# Designing an antibody Fv against a TfoX domain protein

The target is a TfoX C-terminal domain-containing protein from Gammaproteobacteria.

Target sequence: MGELSKLKGLGPKSEKALNEVGIKTRLQLQTIGAVGAYKRLMHSAGAKPSLNFLYAMVGALEERHWSEIAKVEKARLLMELEDSYRLDEIVGQEAIDCKPETKRED

Starting Fv, numbered sequentially along each chain: VH: QVQLVQSGAEVKKPGASVKVSCKASGYTFDDDDSNWVRQAPGQGLEWMGWIYPEKGLTDYAQKVQGRVTMTADTSTSTAYMDLRSLRSDDTAVYYCARSDEDGFFGVPDVWGQGTTVTVSS VL: DIVMTQTPLSLSVTPGQPASISCKSSQSDPLLALLLDVYWYLQKPGQPPQLLIYEDSYRASGVPDRFSGSGSGTDFTLKISRVEAEDVGIYYCMQRPGLPGTFGQGTKVEIK

Predicted structure:
Amino acid sequence: MGELSKLKGLGPKSEKALNEVGIKTRLQLQTIGAVGAYKRLMHSAGAKPSLNFLYAMVGALEERHWSEIAKVEKARLLMELEDSYRLDEIVGQEAIDCKPETKRED
Amino acid sequence: QVQLVQSGAEVKKPGASVKVSCKASGYTFDDDDSNWVRQAPGQGLEWMGWIYPEKGLTDYAQKVQGRVTMTADTSTSTAYMDLRSLRSDDTAVYYCARSDEDGFFGVPDVWGQGTTVTVSS
Amino acid sequence: DIVMTQTPLSLSVTPGQPASISCKSSQSDPLLALLLDVYWYLQKPGQPPQLLIYEDSYRASGVPDRFSGSGSGTDFTLKISRVEAEDVGIYYCMQRPGLPGTFGQGTKVEIK
């Protein structure tokens, strides 16, 4: 394959890691988003991705060097990541509240 | 083969400036970050800053407080570190190091041989 | 203002015995602590530093499997399962939670 490793800021090791979590194309990365991809990597059996990798994925999609992202977008990306975990909690909590474990209590 | 070859040792007086060069080969110099790290005698490693040659983007450690300028010449694949207003505590070995353009693993992985800068009156 | 603290600062090891080096980040924010990476470098006498471990636990090319890295949050460890004579030198951790990288103060490893 090799589509992702051709993006500026990503290489063969980054591509291998993303492939292992089901992300193989630029369109897939763009659709899932850098924060979504980062979360997949954090929860995979593989190595923990660095914060620089989050910046690199944003930069790869926007054709910017990762340091440009780190300098001006760090707070936004961290807030987006934190909000993503909060949303997971809310959706999980609503599922629990709306669907009891079982209707049959014999 | 990735290599970084640095300029030779320098002896300077306080108040002078020094410019260390780092010539790269075996990789696409424009696309990778060039870091500068120094080591005072008997001391640990101190990161000074880096440059991204394609766009001339730089970031510097606070300790060198506007005394440093890092530049790059993409036509010769050479990075430069210019340290001004030298003080005796700038005596150190100065290293350049490449960080490759692979965001998952991009850290200083290939180092130059070091350039000794001695600042004495 | 992040500080990387290494323990111990000096270590004398009998050849063939294990060694362990600790590195702790001063990062107090729980989310930023989850995002920390640690890298390990060895500086052999008279040589520039060389990368041993990247991304907490991956060995760099050519690094023997007696070296292993581990850790999470703010606490990281480099282990050498059996110290050999060529392992002598100063070991540095470096964290990279973005910019800039910060080195620990170093751990000198010697053979008894």

Every structure and effect described here is a computed prediction rather than a measurement.

## Variant 1

Problem: VL Leu31 rests against target Leu78. Would VL Leu31Ile be a step backward from the starting design?

Solution: Yes, predicted binding worsens. The variant cannot be placed reliably, so contacts offer no explanation, though isoleucine's branch near the backbone may fit poorly here.

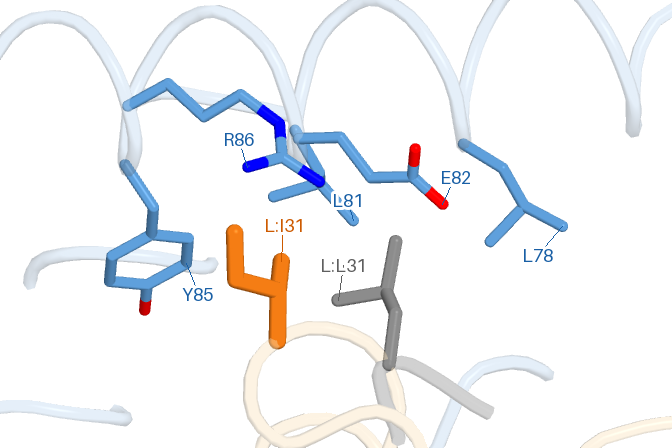
VL Leu31Ile, old side chain gray and new orange, with target Leu78, Leu81 and Glu82 in blue. Only one of the repeated predictions is pictured each time, with dashes for its possible hydrogen bonds; the description keeps to bonds found in a majority of the models.

## Variant 2

Problem: VH Leu57 lies against target His65 and Glu68. How should VH Leu57His rank against the current lead, still the starting design?

Solution: Below it in predicted binding, with no dependable pose. A polar ring may be a poor substitute for leucine's nonpolar packing.

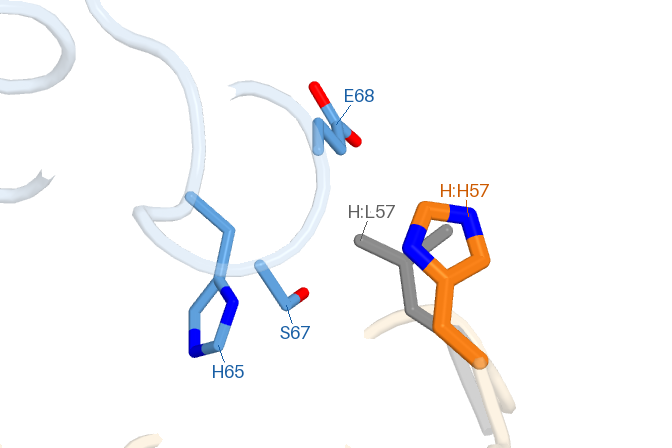
VH Leu57His beside target His65, Ser67 and Glu68.

## Variant 3

Problem: VH Phe104 meets a largely nonpolar target patch including Ala17, Pro49 and Phe53. VL Leu31 and Leu99 touch target Leu78 and Trp66, respectively. Does VH Phe104Leu + VL Leu31Ile + VL Leu99Pro enhance predicted affinity?

Solution: No, it is diminished, and the pose is uncertain. VL Leu31Ile hurts alone and could account for the loss, leaving the other two mutations unjudged.

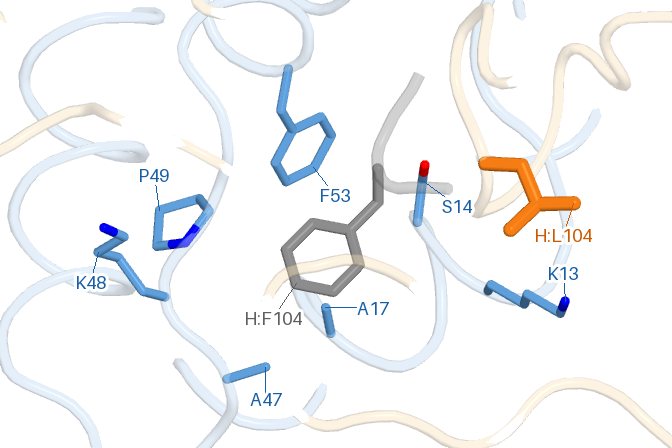
VH Phe104Leu, overlaid on the earlier pose, near target Ala17, Pro49 and Phe53.

## Variant 4

Problem: In CDR-H3, VH Asp102 hydrogen-bonds to the target backbone at Gly11, Lys13 and Ser14, and VH Gly103 pairs backbones with target Gly9. VH Thr58 grazes target Lys71. Does VH Thr58Gln + Asp102Ile + Gly103Met make a better or worse binder?

Solution: A far worse one, by prediction. No trustworthy pose emerges, but isoleucine cannot supply aspartate's side-chain hydrogen bonds, which is one plausible cause.

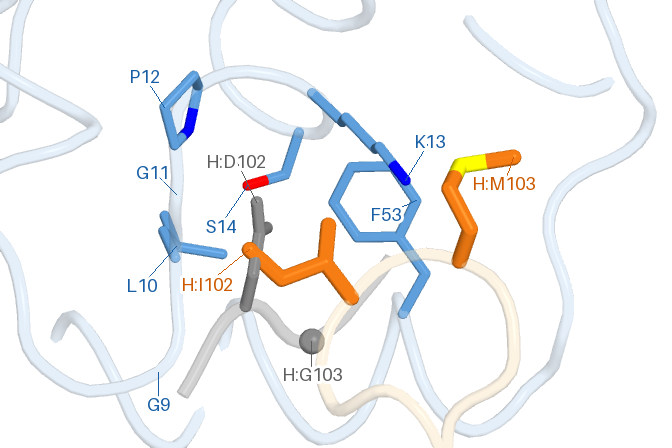
VH Asp102Ile + Gly103Met along target Gly9 through Ser14.

## Variant 5

Problem: VH Asp33 hydrogen-bonds to target His65 and Trp66, VH Thr58 skims target Lys71, and VH Phe105 leans on target Lys13. Does VH Asp33Gln + Thr58Gln + Phe105Trp improve affinity?

Solution: No, predicted affinity drops. With the pose unresolved, no single mutation can be blamed.

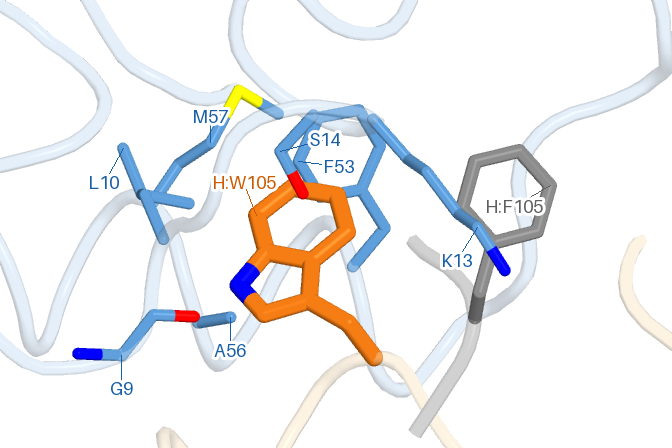
VH Phe105Trp, overlaid on the earlier pose, near target Lys13 and Phe53.

## Variant 6

Problem: VH Glu101 touches target Gly9, VH Asp102 holds the nearby target backbone, and VL framework Tyr54 brushes target Lys13. Does VH Glu101Val + VH Asp102Ser + VL Tyr54Trp tighten or loosen the modelled complex?

Solution: It loosens it greatly, leaving no reliable pose. Removing two negative charges near target Lys13 may contribute.

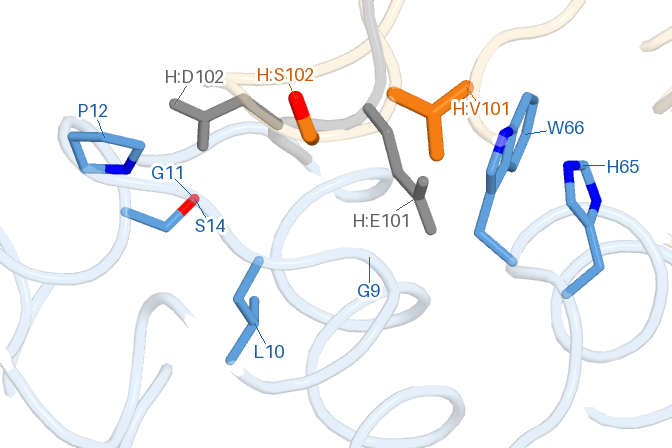
VH Glu101Val + Asp102Ser near target Gly9, Gly11 and Ser14.

## Variant 7

Problem: VH Phe104 covers the patch around target Phe53, VH Gly106 has no lasting contact, and the VL Leu36 backbone hydrogen-bonds to target Lys48. Would VH Phe104Leu + VH Gly106Tyr + VL Leu36Asn be a step backward?

Solution: No, it is a predicted step forward and becomes the current lead. VH Leu104 keeps the patch and adds backbone hydrogen bonds to target Ser50. VH Tyr106 nestles against target Asn52, Phe53, Ala56 and Trp66 and bonds to the target Gly9 backbone, which VH Gly103 releases. VL Asn36 only grazes target Lys48. Filling unused space with an aromatic ring plausibly helps, although the three mutations share the credit.

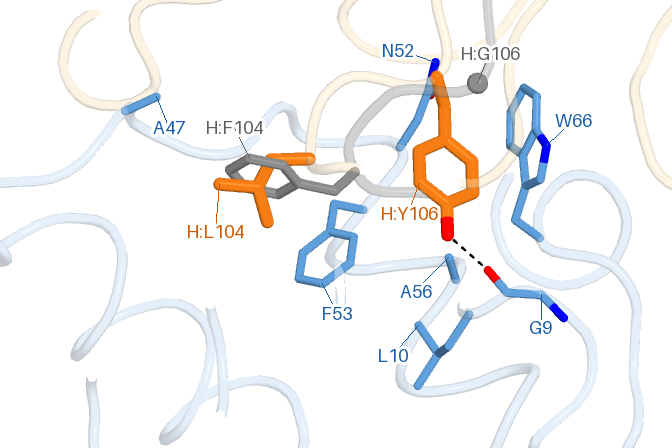
VH Phe104Leu + Gly106Tyr among target Gly9, Asn52, Phe53 and Trp66.

## Variant 8

Problem: VH Tyr52 presses on target His65. Where should VH Tyr52Asp rank against the current lead?

Solution: Far below it in predicted binding. Aspartate still touches that histidine, but the salt bridge from VH Lys55 to target Glu68 disappears. The broad ring probably supports CDR-H2 in a way a small charged group cannot.

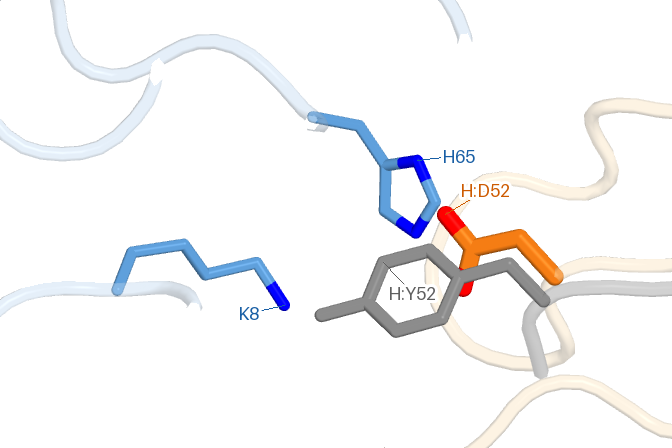
VH Tyr52Asp with target Lys8 and His65.

## Variant 9

Problem: VH Asp102 hydrogen-bonds to target Lys13 and Ser14, VL Asp56 skims target Lys48, and the VL Pro97 backbone bonds to target Tyr55 and Lys74. Does VH Asp102Pro + VL Asp56Leu + VL Pro97Ser enhance affinity?

Solution: No, predicted affinity is sharply diminished. The pose shifts, and the new residues make glancing contacts at most. VH Glu101 trades its bonds to target His65 and Trp66 for the target Lys13 backbone, perhaps standing in for the missing carboxylate.

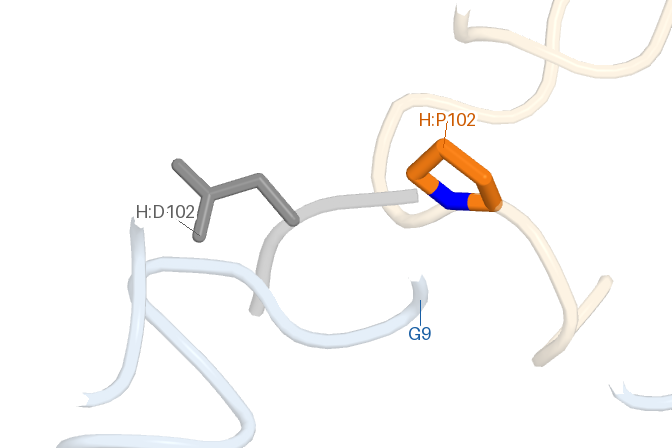
VH Asp102Pro near target Gly9, with the old binder overlaid on the new pose.

## Variant 10

Problem: VH Leu57 still contacts target His65 and Glu68. Does VH Leu57Ser make a better or worse binder?

Solution: A worse one, by prediction. Serine makes no stable contact, and VH Trp50 also loses target His65. Together with the histidine result, this suggests a need for nonpolar bulk.

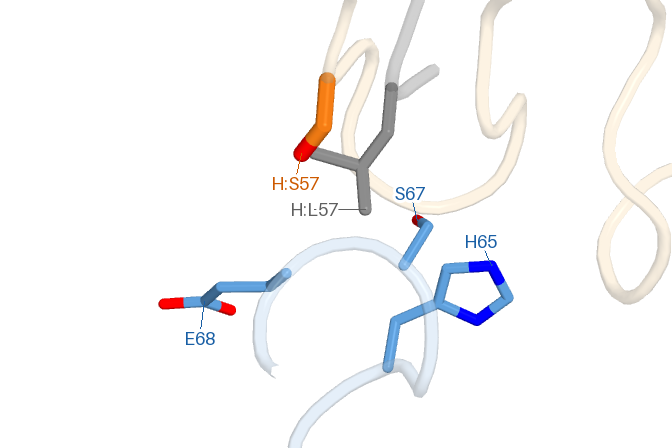
VH Leu57Ser beside target His65, Ser67 and Glu68.

## Variant 11

Problem: VH Asp102 bonds to the backbone of target Lys13 and Ser14, where a helix begins. Does VH Asp102Phe improve affinity?

Solution: No, predicted affinity drops steeply, and no credible pose remains. A helix's first turn exposes backbone NH groups, which a carboxylate can cap and a phenyl ring cannot. Losing that cap could also explain the isoleucine, serine and proline variants.

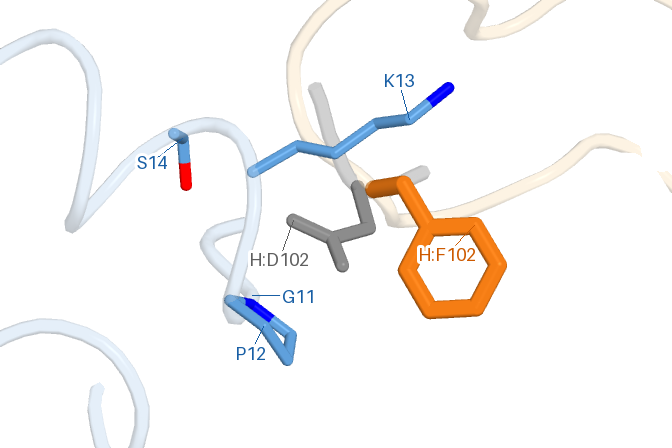
VH Asp102Phe against target Gly11 through Ser14.

## Variant 12

Problem: VH Asp33 bonds to target His65 and Trp66, VH Glu54 forms a salt bridge with target Lys8, and VL Leu35 touches target Tyr38, Leu51 and Leu81. Does VH Asp33Leu + VH Glu54Asp + VL Leu35Phe tighten or loosen the modelled complex?

Solution: Neither appreciably, so the current lead stays. VH Leu33 rests on target Trp66, VH Asp54 keeps the bridge, and VL Phe35 additionally reaches target Met42 and Tyr85. Added packing may offset the lost hydrogen bonds.

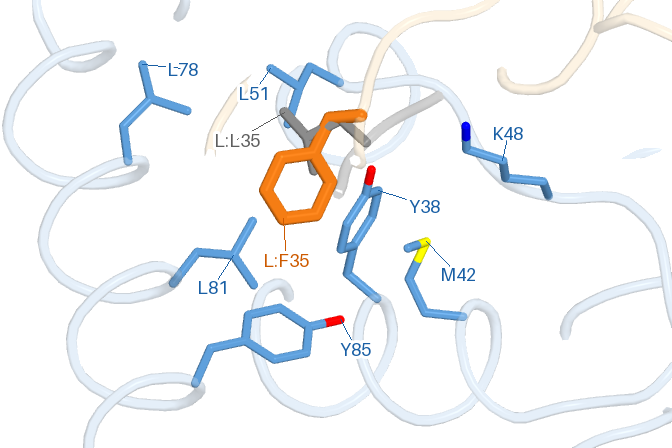
VL Leu35Phe among target Tyr38, Met42, Leu51 and Tyr85.

## Variant 13

Problem: VL Leu32 touches target Leu78, VL Tyr58 meets target Ala47, and VL Gly98 has no steady partner. Would VL Leu32Ile + Tyr58His + Gly98Tyr be a step backward?

Solution: Yes, predicted binding worsens. VL Ile32 keeps its contact and VL Tyr98 gains target Trp66, but VL His58 scarcely reaches target Ala47, and VH Leu104 sheds some packing. The losses apparently outweigh the gains.

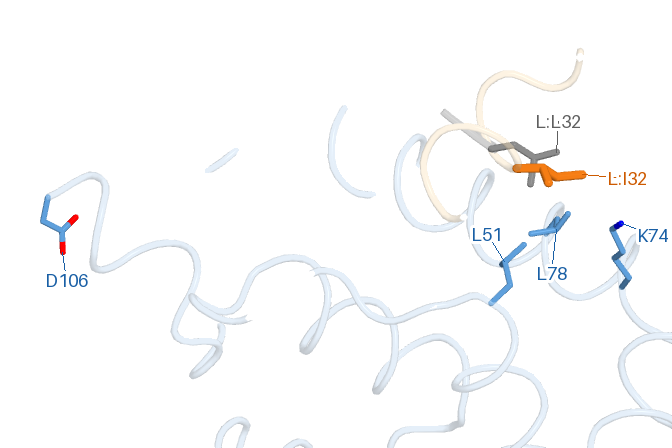
VL Leu32Ile near target Leu51, Lys74 and Leu78.

## Variant 14

Problem: VL Leu99, in CDR-L3, lies against target Trp66 and Ser67. How should VL Leu99Pro rank against the current lead?

Solution: Above it in predicted binding, so the mutation is carried forward. Proline keeps both contacts, the VL Arg96 backbone gains a hydrogen bond to target Asn52, and VH Asp102 now holds target Ser14 backbone to backbone. Proline may stiffen the loop favorably, a benefit perhaps masked in variant 3.

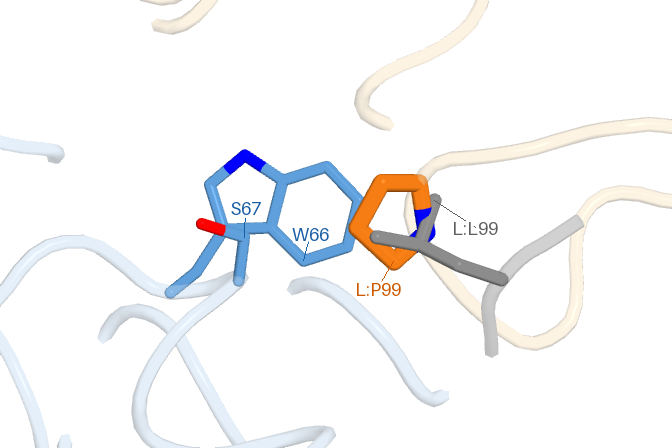
VL Leu99Pro against target Trp66 and Ser67.

## Variant 15

Problem: The VH Phe105 backbone bonds to target Ser50, VH Tyr106 bonds to target Gly9, and VL Leu31 touches target Leu78, Leu81 and Glu82. Does VH Phe105Ile + VH Tyr106Phe + VL Leu31Val enhance affinity?

Solution: No, predicted affinity is greatly diminished. VH Phe106 keeps the ring's packing but, lacking a hydroxyl, loses the bond. VH Ile105 lets go of target Ser50, and VL Val31 merely brushes target Leu78. Each loss may contribute.

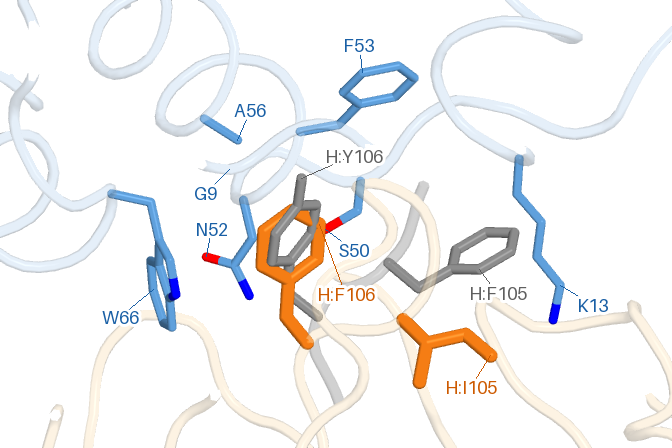
VH Phe105Ile + Tyr106Phe near target Gly9, Ser50, Phe53 and Trp66.

## Variant 16

Problem: VH Asp33 bonds to target His65, VH Glu54 grazes target Lys8, and VH Leu104 covers the nonpolar patch while bonding to target Ser50. Does VH Asp33Ser + Glu54Ser + Leu104Tyr make a better or worse binder?

Solution: A worse one, by prediction. Neither serine holds a contact. VH Tyr104 still covers the patch, but both it and VH Phe105 lose their backbone bonds to target Ser50. As with the original phenylalanine, a ring here may keep the loop from settling close.

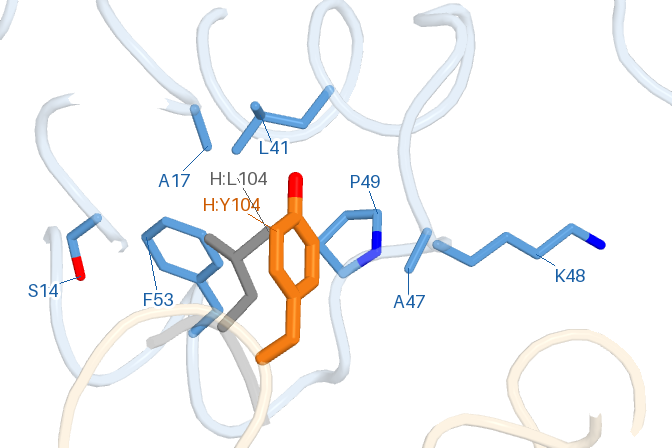
VH Leu104Tyr among target Ala17, Ala47, Pro49 and Phe53.

## What the target wants

The best design carries VH Phe104Leu + VH Gly106Tyr + VL Leu36Asn + VL Leu99Pro. It is predicted to bind far better than the start, with moderate confidence in its interface.

Final sequence: VH: QVQLVQSGAEVKKPGASVKVSCKASGYTFDDDDSNWVRQAPGQGLEWMGWIYPEKGLTDYAQKVQGRVTMTADTSTSTAYMDLRSLRSDDTAVYYCARSDEDGLFYVPDVWGQGTTVTVSS VL: DIVMTQTPLSLSVTPGQPASISCKSSQSDPLLALLNDVYWYLQKPGQPPQLLIYEDSYRASGVPDRFSGSGSGTDFTLKISRVEAEDVGIYYCMQRPGPPGTFGQGTKVEIK

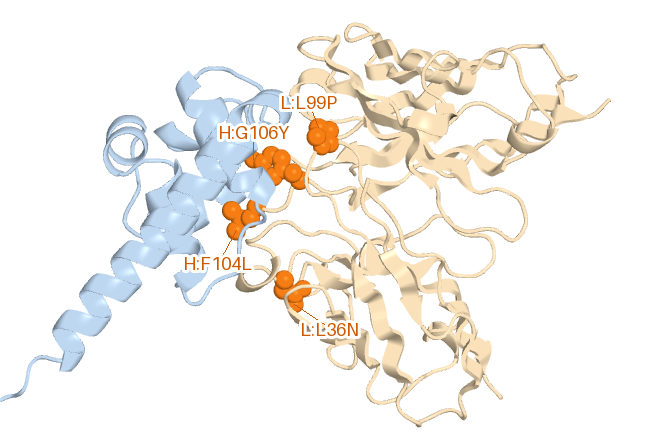
The final complex, target pale blue and binder pale orange, with mutated side chains as orange spheres.

In CDR-H3, the predictions favor aspartate at VH 102 to cap the target helix. They also favor leucine at VH 104 on the nonpolar patch and tyrosine at VH 106, offering both ring and hydroxyl, though neither is tested alone. Around target His65, Trp66 and Ser67, they favor an aromatic ring at VH 52, nonpolar bulk at VH 57 and proline at VL 99. Against target Leu78, they favor leucine at VL 31.

They argue against replacing VH Asp102, putting small polar residues at VH 52 or 57, and branching near the backbone at VL 31. Extra packing brings no predicted gain in the variants that pay for it with contacts around VH Leu104.